Interviewer: What surface of the target does this antibody Fv cover?

Designer: A mostly helical patch of Drosophila mitochondrial ribosomal protein uL10m (mRpL10), with an adjoining strand and loop, where charged and hydrophobic side chains mingle. All structures and binding changes here are computed, not measured.

Interviewer: The target sequence is RGKINIQRPKAPHYERARVVAVTQPKYPELPKAKSCFKTRAERTQQQQENPYNEIIAREVRNWLDHSRLVAFFHLSSITADDIFRVRVQLHKQNLHLKSYGSKIIEQAVKNTRYEAIVPLFHSNHCIVFSPDPEKTAALLRIVRRVPQMVLLGGIVEETMLSRNQLVAYAQMPGLHAVQAQLVQTLSQAPGHLIQQLQAHQNSFVQVLDVHAKNQMNEETPKST

The starting Fv is VH: EVQLVQSGAEVKKPGESLKISCKGSGYSFTSYWIGWVRQMPGKGLEWMGIIYPGDSYTRYSPSFQGQVTISADKSITTAYLQWSSLKASDTAMYYCARLDYGDYEPFDYWGQGTLVTVSS VL: DIVMTQTPLSSPVTLGQPASISCRSSQSLVHSDGNTYLSWLQQRPGQPPRLLIYKISNRFSGVPDRFSGSGAGTDFTLKISRVEAEDVGVYYCMQATQFPYTFGGGTKVEIK

In silico complex, binder last:
């Protein structure tokens, strides 16, 4: 994992990635700062290679490489106070909430097995990273209380899982039992993973369109 | 069992500095916020500010910004409230309280209070 | 800042009778996540405050079921169904929907 050392990225990268992934420099803030909301001139010039984008893309790759749990969410309109509260809850469980631009995600996963996740980032989104795959259940419990975060799918132990598969993973007994299931699934899976991820792309589009309707389904299970 | 144990009562003169403490036990100290609340004699409660000991992130009520310093030492599971120069108007009871955004139970456990008396 | 206004300031009550305490906020306490972060605290004489009710109506652990909370938006009520001697003290509402967090002025419950 070679890093371009423009800013000394060998330091605790997850702390720096936390700061960079919080794209609002001030709270609550208009979207005109150094956030993803760029001026018209900046947008028309975005196609040229930008070394800063390479640095951020490497940070995303570093998070992907060092996280055994990665979860992808669609993010509806949410206040800075709300997202801060969620980030604190997640941090208590060693779960790290991040946001990155779609171009940066694409650059980070280019020529990897994760390249299929790029379509997930065409809408407003966030990603949760964790070194602890057993925290999947805690993640799902926290997010059930946050209707603005809609689970799209995830990666557990380098295996891509659909929304339904990730929920099922969270309910399985013991880490060892889950690793055995993942190994068995992975050994069968090259076509299945590709097929399931392509189905998730289609399903994710439907989930976004049906988001308001399916909030009632998410309220049916008792969370308290 | 969750406990917040505060330092003892203080009698001070105007202009003196003071640092009072709140030691948390029975829980993961770095995973919960600690808030400070003032209660002036015969008056209600006033929120002063909060700190997250895990990363020392601190927020103050506008009324107390610049008047006090909130800090924490996670190695001894202790939060602090500090004045550089006390005033007679700082005479009050000061409470620390634990706050958990994640469970939506703000100020679920409270310290016993530290009475600070500032008089000439 | 959200102003929290409690009524009454004092509530003398006969033992075994109900008490009702009102809290009004200057703006809606409904958070963008759909929750309303309104809490009730009890401060017995000579003691620190303790949490009774969070998110309008949820009783905190160890709180007797004679305490109940209700309300929505800007208007909230704490009820004690049958007041006991140990319920004497000052009750505060508090909002945690928006910084800075703010408290009501308090309501003193006392026995006639």
């Amino acid at each position: 994992r070679g890093k371009i050392n423009i800013q000394r990225p060998k330091a605790p990268h997850y702390e720096r990635a936390r700061v960079v992934a919080v794209t609002q420099p001030k709270y609550p803030e208009l979207p005109k700062a150094k956030s993803c909301f760029k001026t018209r001139a900046e947008r028309t010039q975005q196609q040229q290679e930008n070394p800063y984008n390479e640095i951020i893309a490497r940070e995303v790759r570093n998070w992907l490489d060092h996280s055994r749990l990665v979860a992808f969410f669609h993010l509806s309109s949410i206040t800075a106070d709300d997202i801060f509260r969620v980030r604190v809850q997640l941090h208590k469980q060693n779960l790290h909430l991040k946001s990155y631009g779609s171009k940066i995600i694409e650059q980070a996963v280019k020529n990897t097995r994760y390249e299929a996740i790029v379509p997930l980032f065409h809408s407003n989104h966030c990603i949760v990273f964790s070194p602890d795959p057993e925290k999947t259940a805690a993640l799902l419990r926290i997010v059930r209380r946050v209707p603005q975060m809609v689970l799209l799918g995830g990666i557990v132990e380098e295996t891509m899982l659909s929304r339904n598969q990730l929920v099922a993973y969270a309910q399985m007994p013991g880490l060892h039992a889950v690793q055995a299931q993942l190994v068995q699934t992975l050994s069968q899976a090259p076509g299945h993973l590709i097929q399931q991820l392509q189905a998730h792309q289609n399903s994710f589009v439907q989930v976004l369109d049906v988001h308001a309707k399916n909030q009632m389904n998410e309220e049916t299970p008792k969370s308290t | 069992e969750v406990q917040l144990v505060q330092s003892g009562a203080e009698v001070k003169k105007p202009g003196e500095s003071l640092k009072i403490s709140c030691k948390g036990s029975g829980y993961s100290f770095t995973s919960y916020w600690i808030g400070w609340v003032r209660q002036m004699p015969g008056k209600g409660l006033e929120w002063m500010g909060i700190i997250y000991p895990g990363d020392s992130y601190t927020r103050y009520s506008p009324s107390f910004q610049g008047q006090v310093t909130i800090s924490a030492d996670k190695s001894i599971t202790t939060a602090y409230l500090q004045w550089s120069s006390l005033k007679a108007s700082d005479t009050a009871m000061y409470y620390c309280a634990r706050l958990d955004y994640g469970d939506y139970e703000p100020f679920d456990y409270w310290g016993q209070g530290t009475l600070v008396t500032v008089s000439s | 800042d959200i102003v929290m206004t409690q009524t009454p300031l004092s509530s003398p009550v006969t033992l075994g009778q109900p008490a009702s305490i009102s809290c009004r906020s200057s703006q809606s306490l409904v958070h963008s996540d759909g929750n309303t972060y309104l809490s009730w605290l009890q401060q017995r004489p000579g003691q620190p405050p303790r949490l009774l009710i969070y998110k309008i109506s949820n009783r905190f652990s160890g709180v007797p079921d004679r305490f109940s909370g209700s309300g929505a938006g800007t208007d909230f009520t704490l009820k004690i169904s049958r007041v006991e001697a140990e319920d004497v003290g000052v009750y505060y509402c508090m909002q945690a929907t928006q910084f800075p967090y703010t408290f009501g002025g308090g309501t003193k419950v006392e026995i006639k």

Numbering is sequential along each chain. H: and L: mark the Fv's heavy and light chains, and target residues have no prefix. What does H:Y104→W in CDR-H3 do?

Designer: It is predicted to bind just as poorly as the start. Neither ring gives a reliable pose, so the start stays.

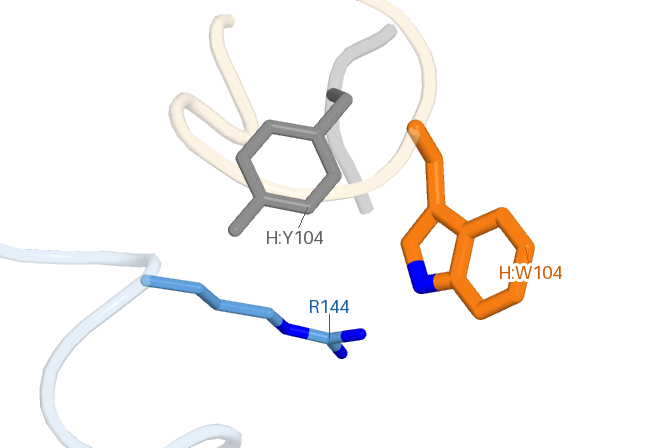
H:Y104→W near R144, with the old side chain gray, the new one orange and target residues blue. Only one of the repeated predictions is pictured each time, with dashes for its possible hydrogen bonds; the discussion ignores those that don't recur across predictions.

Interviewer: And H:Y57→F in CDR-H2?

Designer: Predicted binding is equally poor. Removing the hydroxyl leaves the Fv's placement uncertain, and the mutation is dropped.

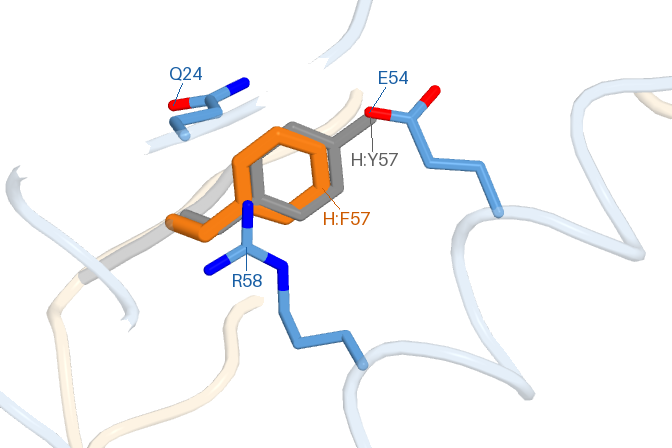
H:Y57→F with Q24, E54 and R58.

Interviewer: What about L:Q98→R in CDR-L3?

Designer: It is predicted to bind no better and no worse. The added positive charge brings no trustworthy pose, so the start remains.

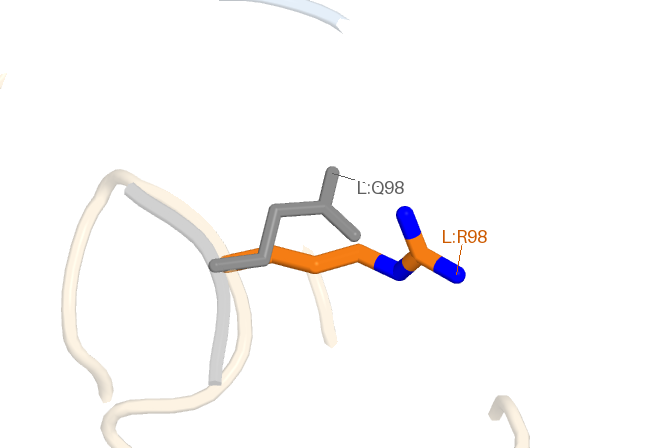
L:Q98→R, with no target residue close enough to draw.

Interviewer: Next comes L:D33→Y + L:Y101→L.

Designer: This pair is predicted to bind far better and becomes the best design so far. A pose emerges, with L:Y33 in CDR-L1 resting against N53 and K103, while L:L101 in CDR-L3 makes no lasting contact. The ring plausibly offers packing surface that aspartate lacks, though neither mutation is isolated.

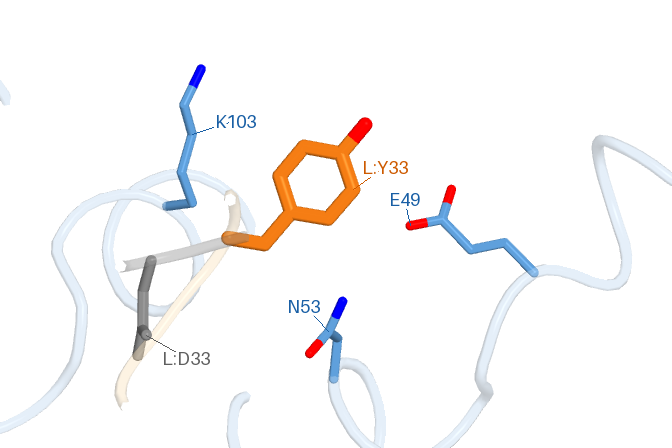
L:D33→Y with E49, N53 and K103.

Interviewer: How does L:Y33→D + L:A96→G + L:L101→Y fare?

Designer: It is predicted to bind far worse and is discarded. The pose dissolves, and with it the packing of L:Y33 and the faint touch of L:A96 on Y52. Undoing the previous step could explain this without any effect from the glycine.

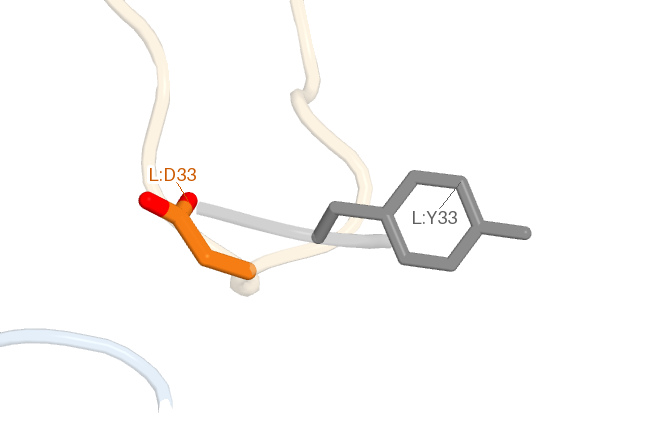
L:Y33→D, with no target residue within drawing range.

Interviewer: And H:S31→H + H:G54→S, in CDR-H1 and CDR-H2?

Designer: The Fv is predicted to bind far better, and both carry forward. Where serine met only W63, H:H31 also reaches N62. H:S54 hydrogen-bonds to N62, where glycine had no steady contact, and H:Y104 now meets S99. Engaging the N62 amide probably helps, but the credit cannot be divided.

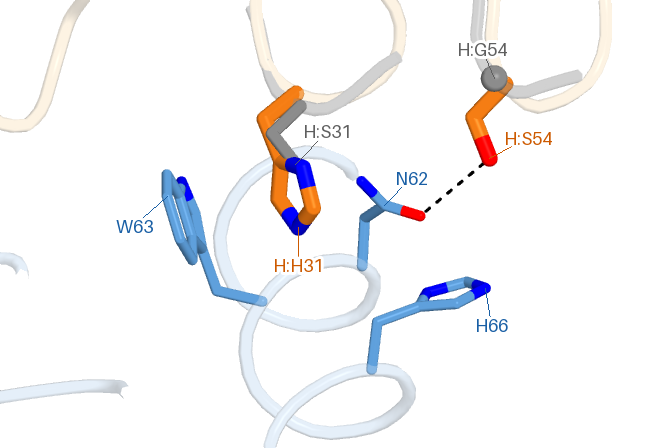
H:S31→H + H:G54→S with N62, W63 and H66.

Interviewer: What happens with H:H31→T + H:D55→Q + H:Y57→W + L:T97→F?

Designer: That variant is predicted to bind far worse and is set aside. No dependable pose remains. Previously, H:H31 lay against N62 and W63, H:D55 salt-bridged R58, H:Y57 engaged E54 and R58, and L:T97 grazed Y52. Lost charge pairing or added bulk could be responsible.

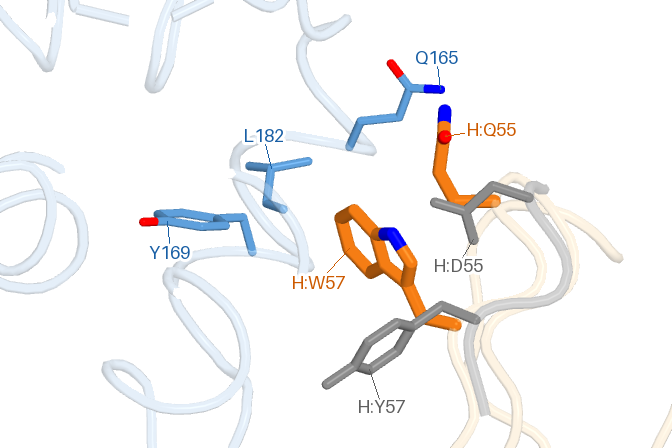
H:Y57→W + H:D55→Q with Q165, Y169 and L182.

Interviewer: And H:R59→V + H:D103→E?

Designer: Predicted binding is about the same, so neither is kept. In CDR-H2, valine holds on to I55 but loses P51. In CDR-H3, glutamate still lies against R87 and K98, but salt-bridges only K98, whereas aspartate bridged both. New contacts, including H:Y104 with F84 and R87, may compensate.

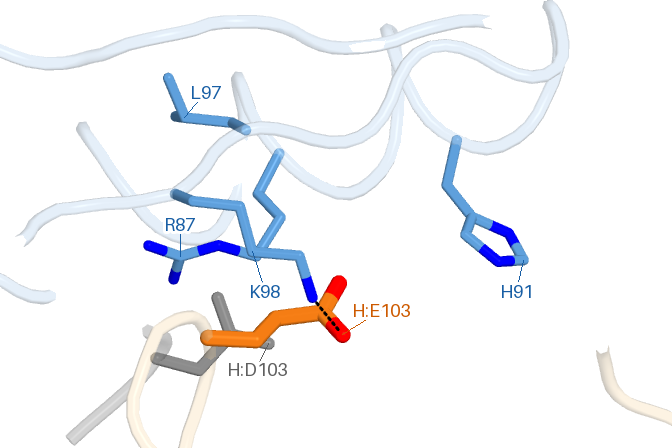
H:D103→E with R87, H91, L97 and K98.

Interviewer: What of H:E105→F + H:P106→G + L:Q98→E + L:L101→Y?

Designer: The combination is predicted to bind better and becomes the best design so far. H:F105 settles against Y52 and I56, and L:Y101 both touches and hydrogen-bonds Y52, where their predecessors had no stable contact. H:G106 and L:E98 have no steady partner. Surrounding Y52 with aromatic rings is a plausible reason, although the mutations come together.

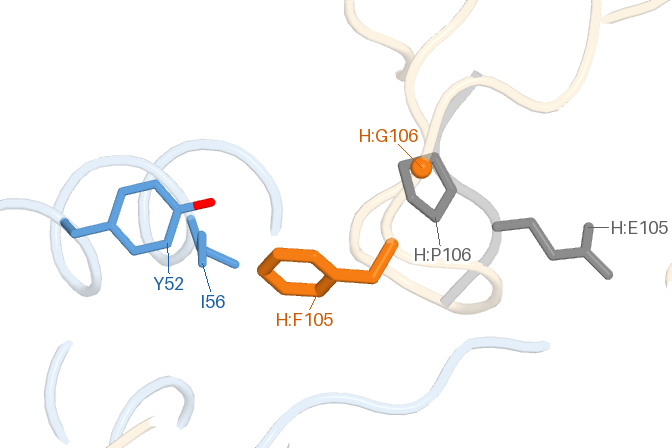
H:E105→F + H:P106→G with Y52 and I56.

Interviewer: Then H:D100→S + L:E98→Q?

Designer: It is predicted to bind worse and is dropped. Serine replaces a like-charge approach to E59 with a hydrogen bond, but gives up the salt bridge to K98. L:Q98 only brushes Y52, and H:F105 loses I56. The bridge may outweigh the repulsion, though the light-chain mutation could also matter.

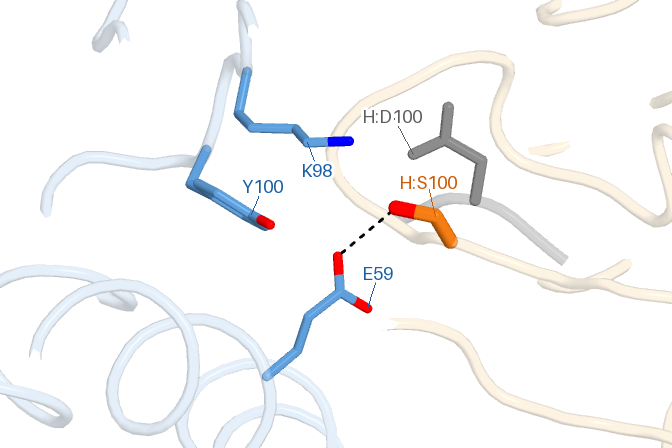
H:D100→S with E59, K98 and Y100.

Interviewer: How about H:Y104→T alone?

Designer: With threonine, the Fv is predicted to bind better, so it carries forward. Tyrosine's hydrogen bond to R87 disappears, and threonine has no regular contact. However, L:N58 in CDR-L2 now meets A80, and L:R59 salt-bridges D81. A smaller side chain may let the light chain approach that helix.

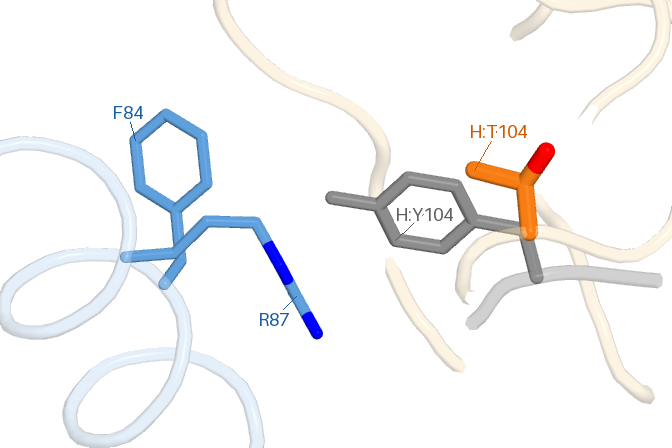
H:Y104→T with F84 and R87.

Interviewer: And H:Y32→L in CDR-H1?

Designer: It is predicted to bind about equally well, and tyrosine stays. Leucine merely skims E59 and K98, where tyrosine pressed against W63 and hydrogen-bonded K98. The pose shifts, trading the A80 and D81 contacts for heavy-chain framework contacts with R1 and R8, which may offset the losses.

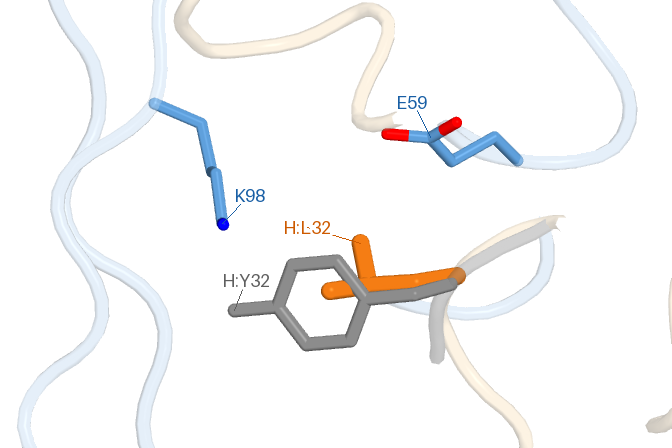
H:Y32→L with E59 and K98.

Interviewer: What does H:L99→I + H:T104→Y + L:E98→Q give?

Designer: A design predicted to bind slightly worse, which is not kept. Neither H:L99 nor H:I99 holds the target. The restored tyrosine grazes F84 and R87, the glutamine grazes Y52, and the pose moves. These faint contacts do not explain the decline.

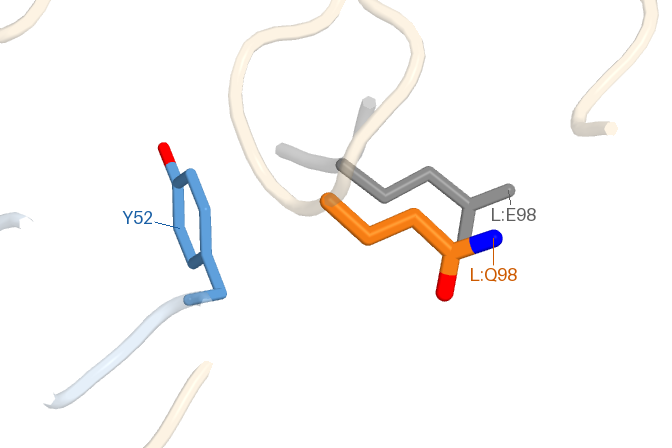
L:E98→Q with Y52.

Interviewer: How does H:D103→Q in CDR-H3 fare?

Designer: It is predicted to bind worse, though with some doubt, and is not kept. Glutamine still lies against R87 but cannot form aspartate's salt bridge. Elsewhere, H:H31 loses its packing against N62 and L:N58 leaves A80, while L:S28 and L:V30 pick up R8. Since glutamate is tolerated in an earlier pair, negative charge may be what counts here.

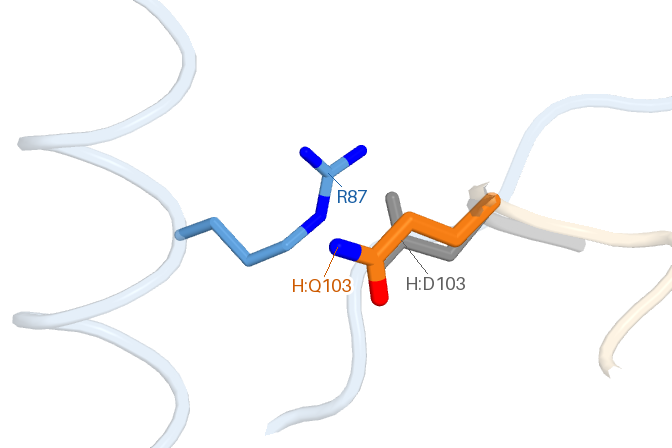
H:D103→Q with R87.

Interviewer: And H:Y32→H + H:T104→Y + L:E98→Q?

Designer: This one is predicted to bind far worse and is discarded. Histidine scarcely reaches tyrosine's partners W63 and K98, H:Y104 leans on F84, L:Q98 brushes Y52, and the bridge from L:R59 to D81 is lost. The same two reversions cost little alongside H:L99→I, which casts suspicion on histidine. Yet H:Y32→L is tolerated, so losing tyrosine's contacts is unlikely to be the whole explanation.

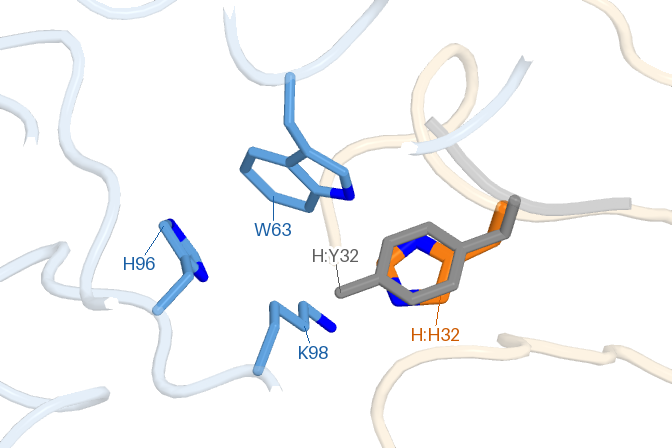
H:Y32→H with W63, H96 and K98.

Interviewer: Which design is best overall?

Designer: The one reached with H:Y104→T, predicted to bind far better than the start. It carries H:S31→H + H:G54→S + H:Y104→T + H:E105→F + H:P106→G + L:D33→Y + L:Q98→E.

Its sequence is VH: EVQLVQSGAEVKKPGESLKISCKGSGYSFTHYWIGWVRQMPGKGLEWMGIIYPSDSYTRYSPSFQGQVTISADKSITTAYLQWSSLKASDTAMYYCARLDYGDTFGFDYWGQGTLVTVSS VL: DIVMTQTPLSSPVTLGQPASISCRSSQSLVHSYGNTYLSWLQQRPGQPPRLLIYKISNRFSGVPDRFSGSGAGTDFTLKISRVEAEDVGVYYCMQATEFPYTFGGGTKVEIK

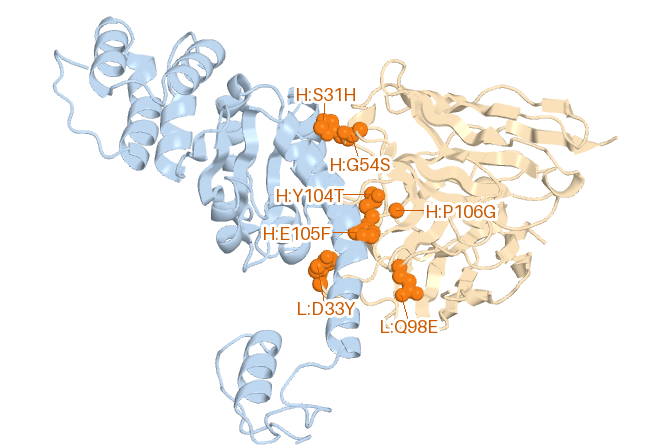
The final complex, with the target pale blue, the binder pale orange and side chains that differ from the start as orange spheres.

Interviewer: What does this target want from a binder?

Designer: The predictions favor aromatic rings around Y52, I55 and I56, supplied by H:F105, H:W33, L:F99 and L:Y101, with L:Y33 beside K103. They favor hydrogen-bonding partners for N62, such as H:H31 and H:S54, and acids at H:D55, H:D100 and H:D103 facing R58, K98 and R87. They also prefer the small H:T104 to tyrosine. They argue against neutralizing those acids, returning L:Y33 to aspartate or replacing H:Y32 with histidine, although most of that evidence comes from combined mutations.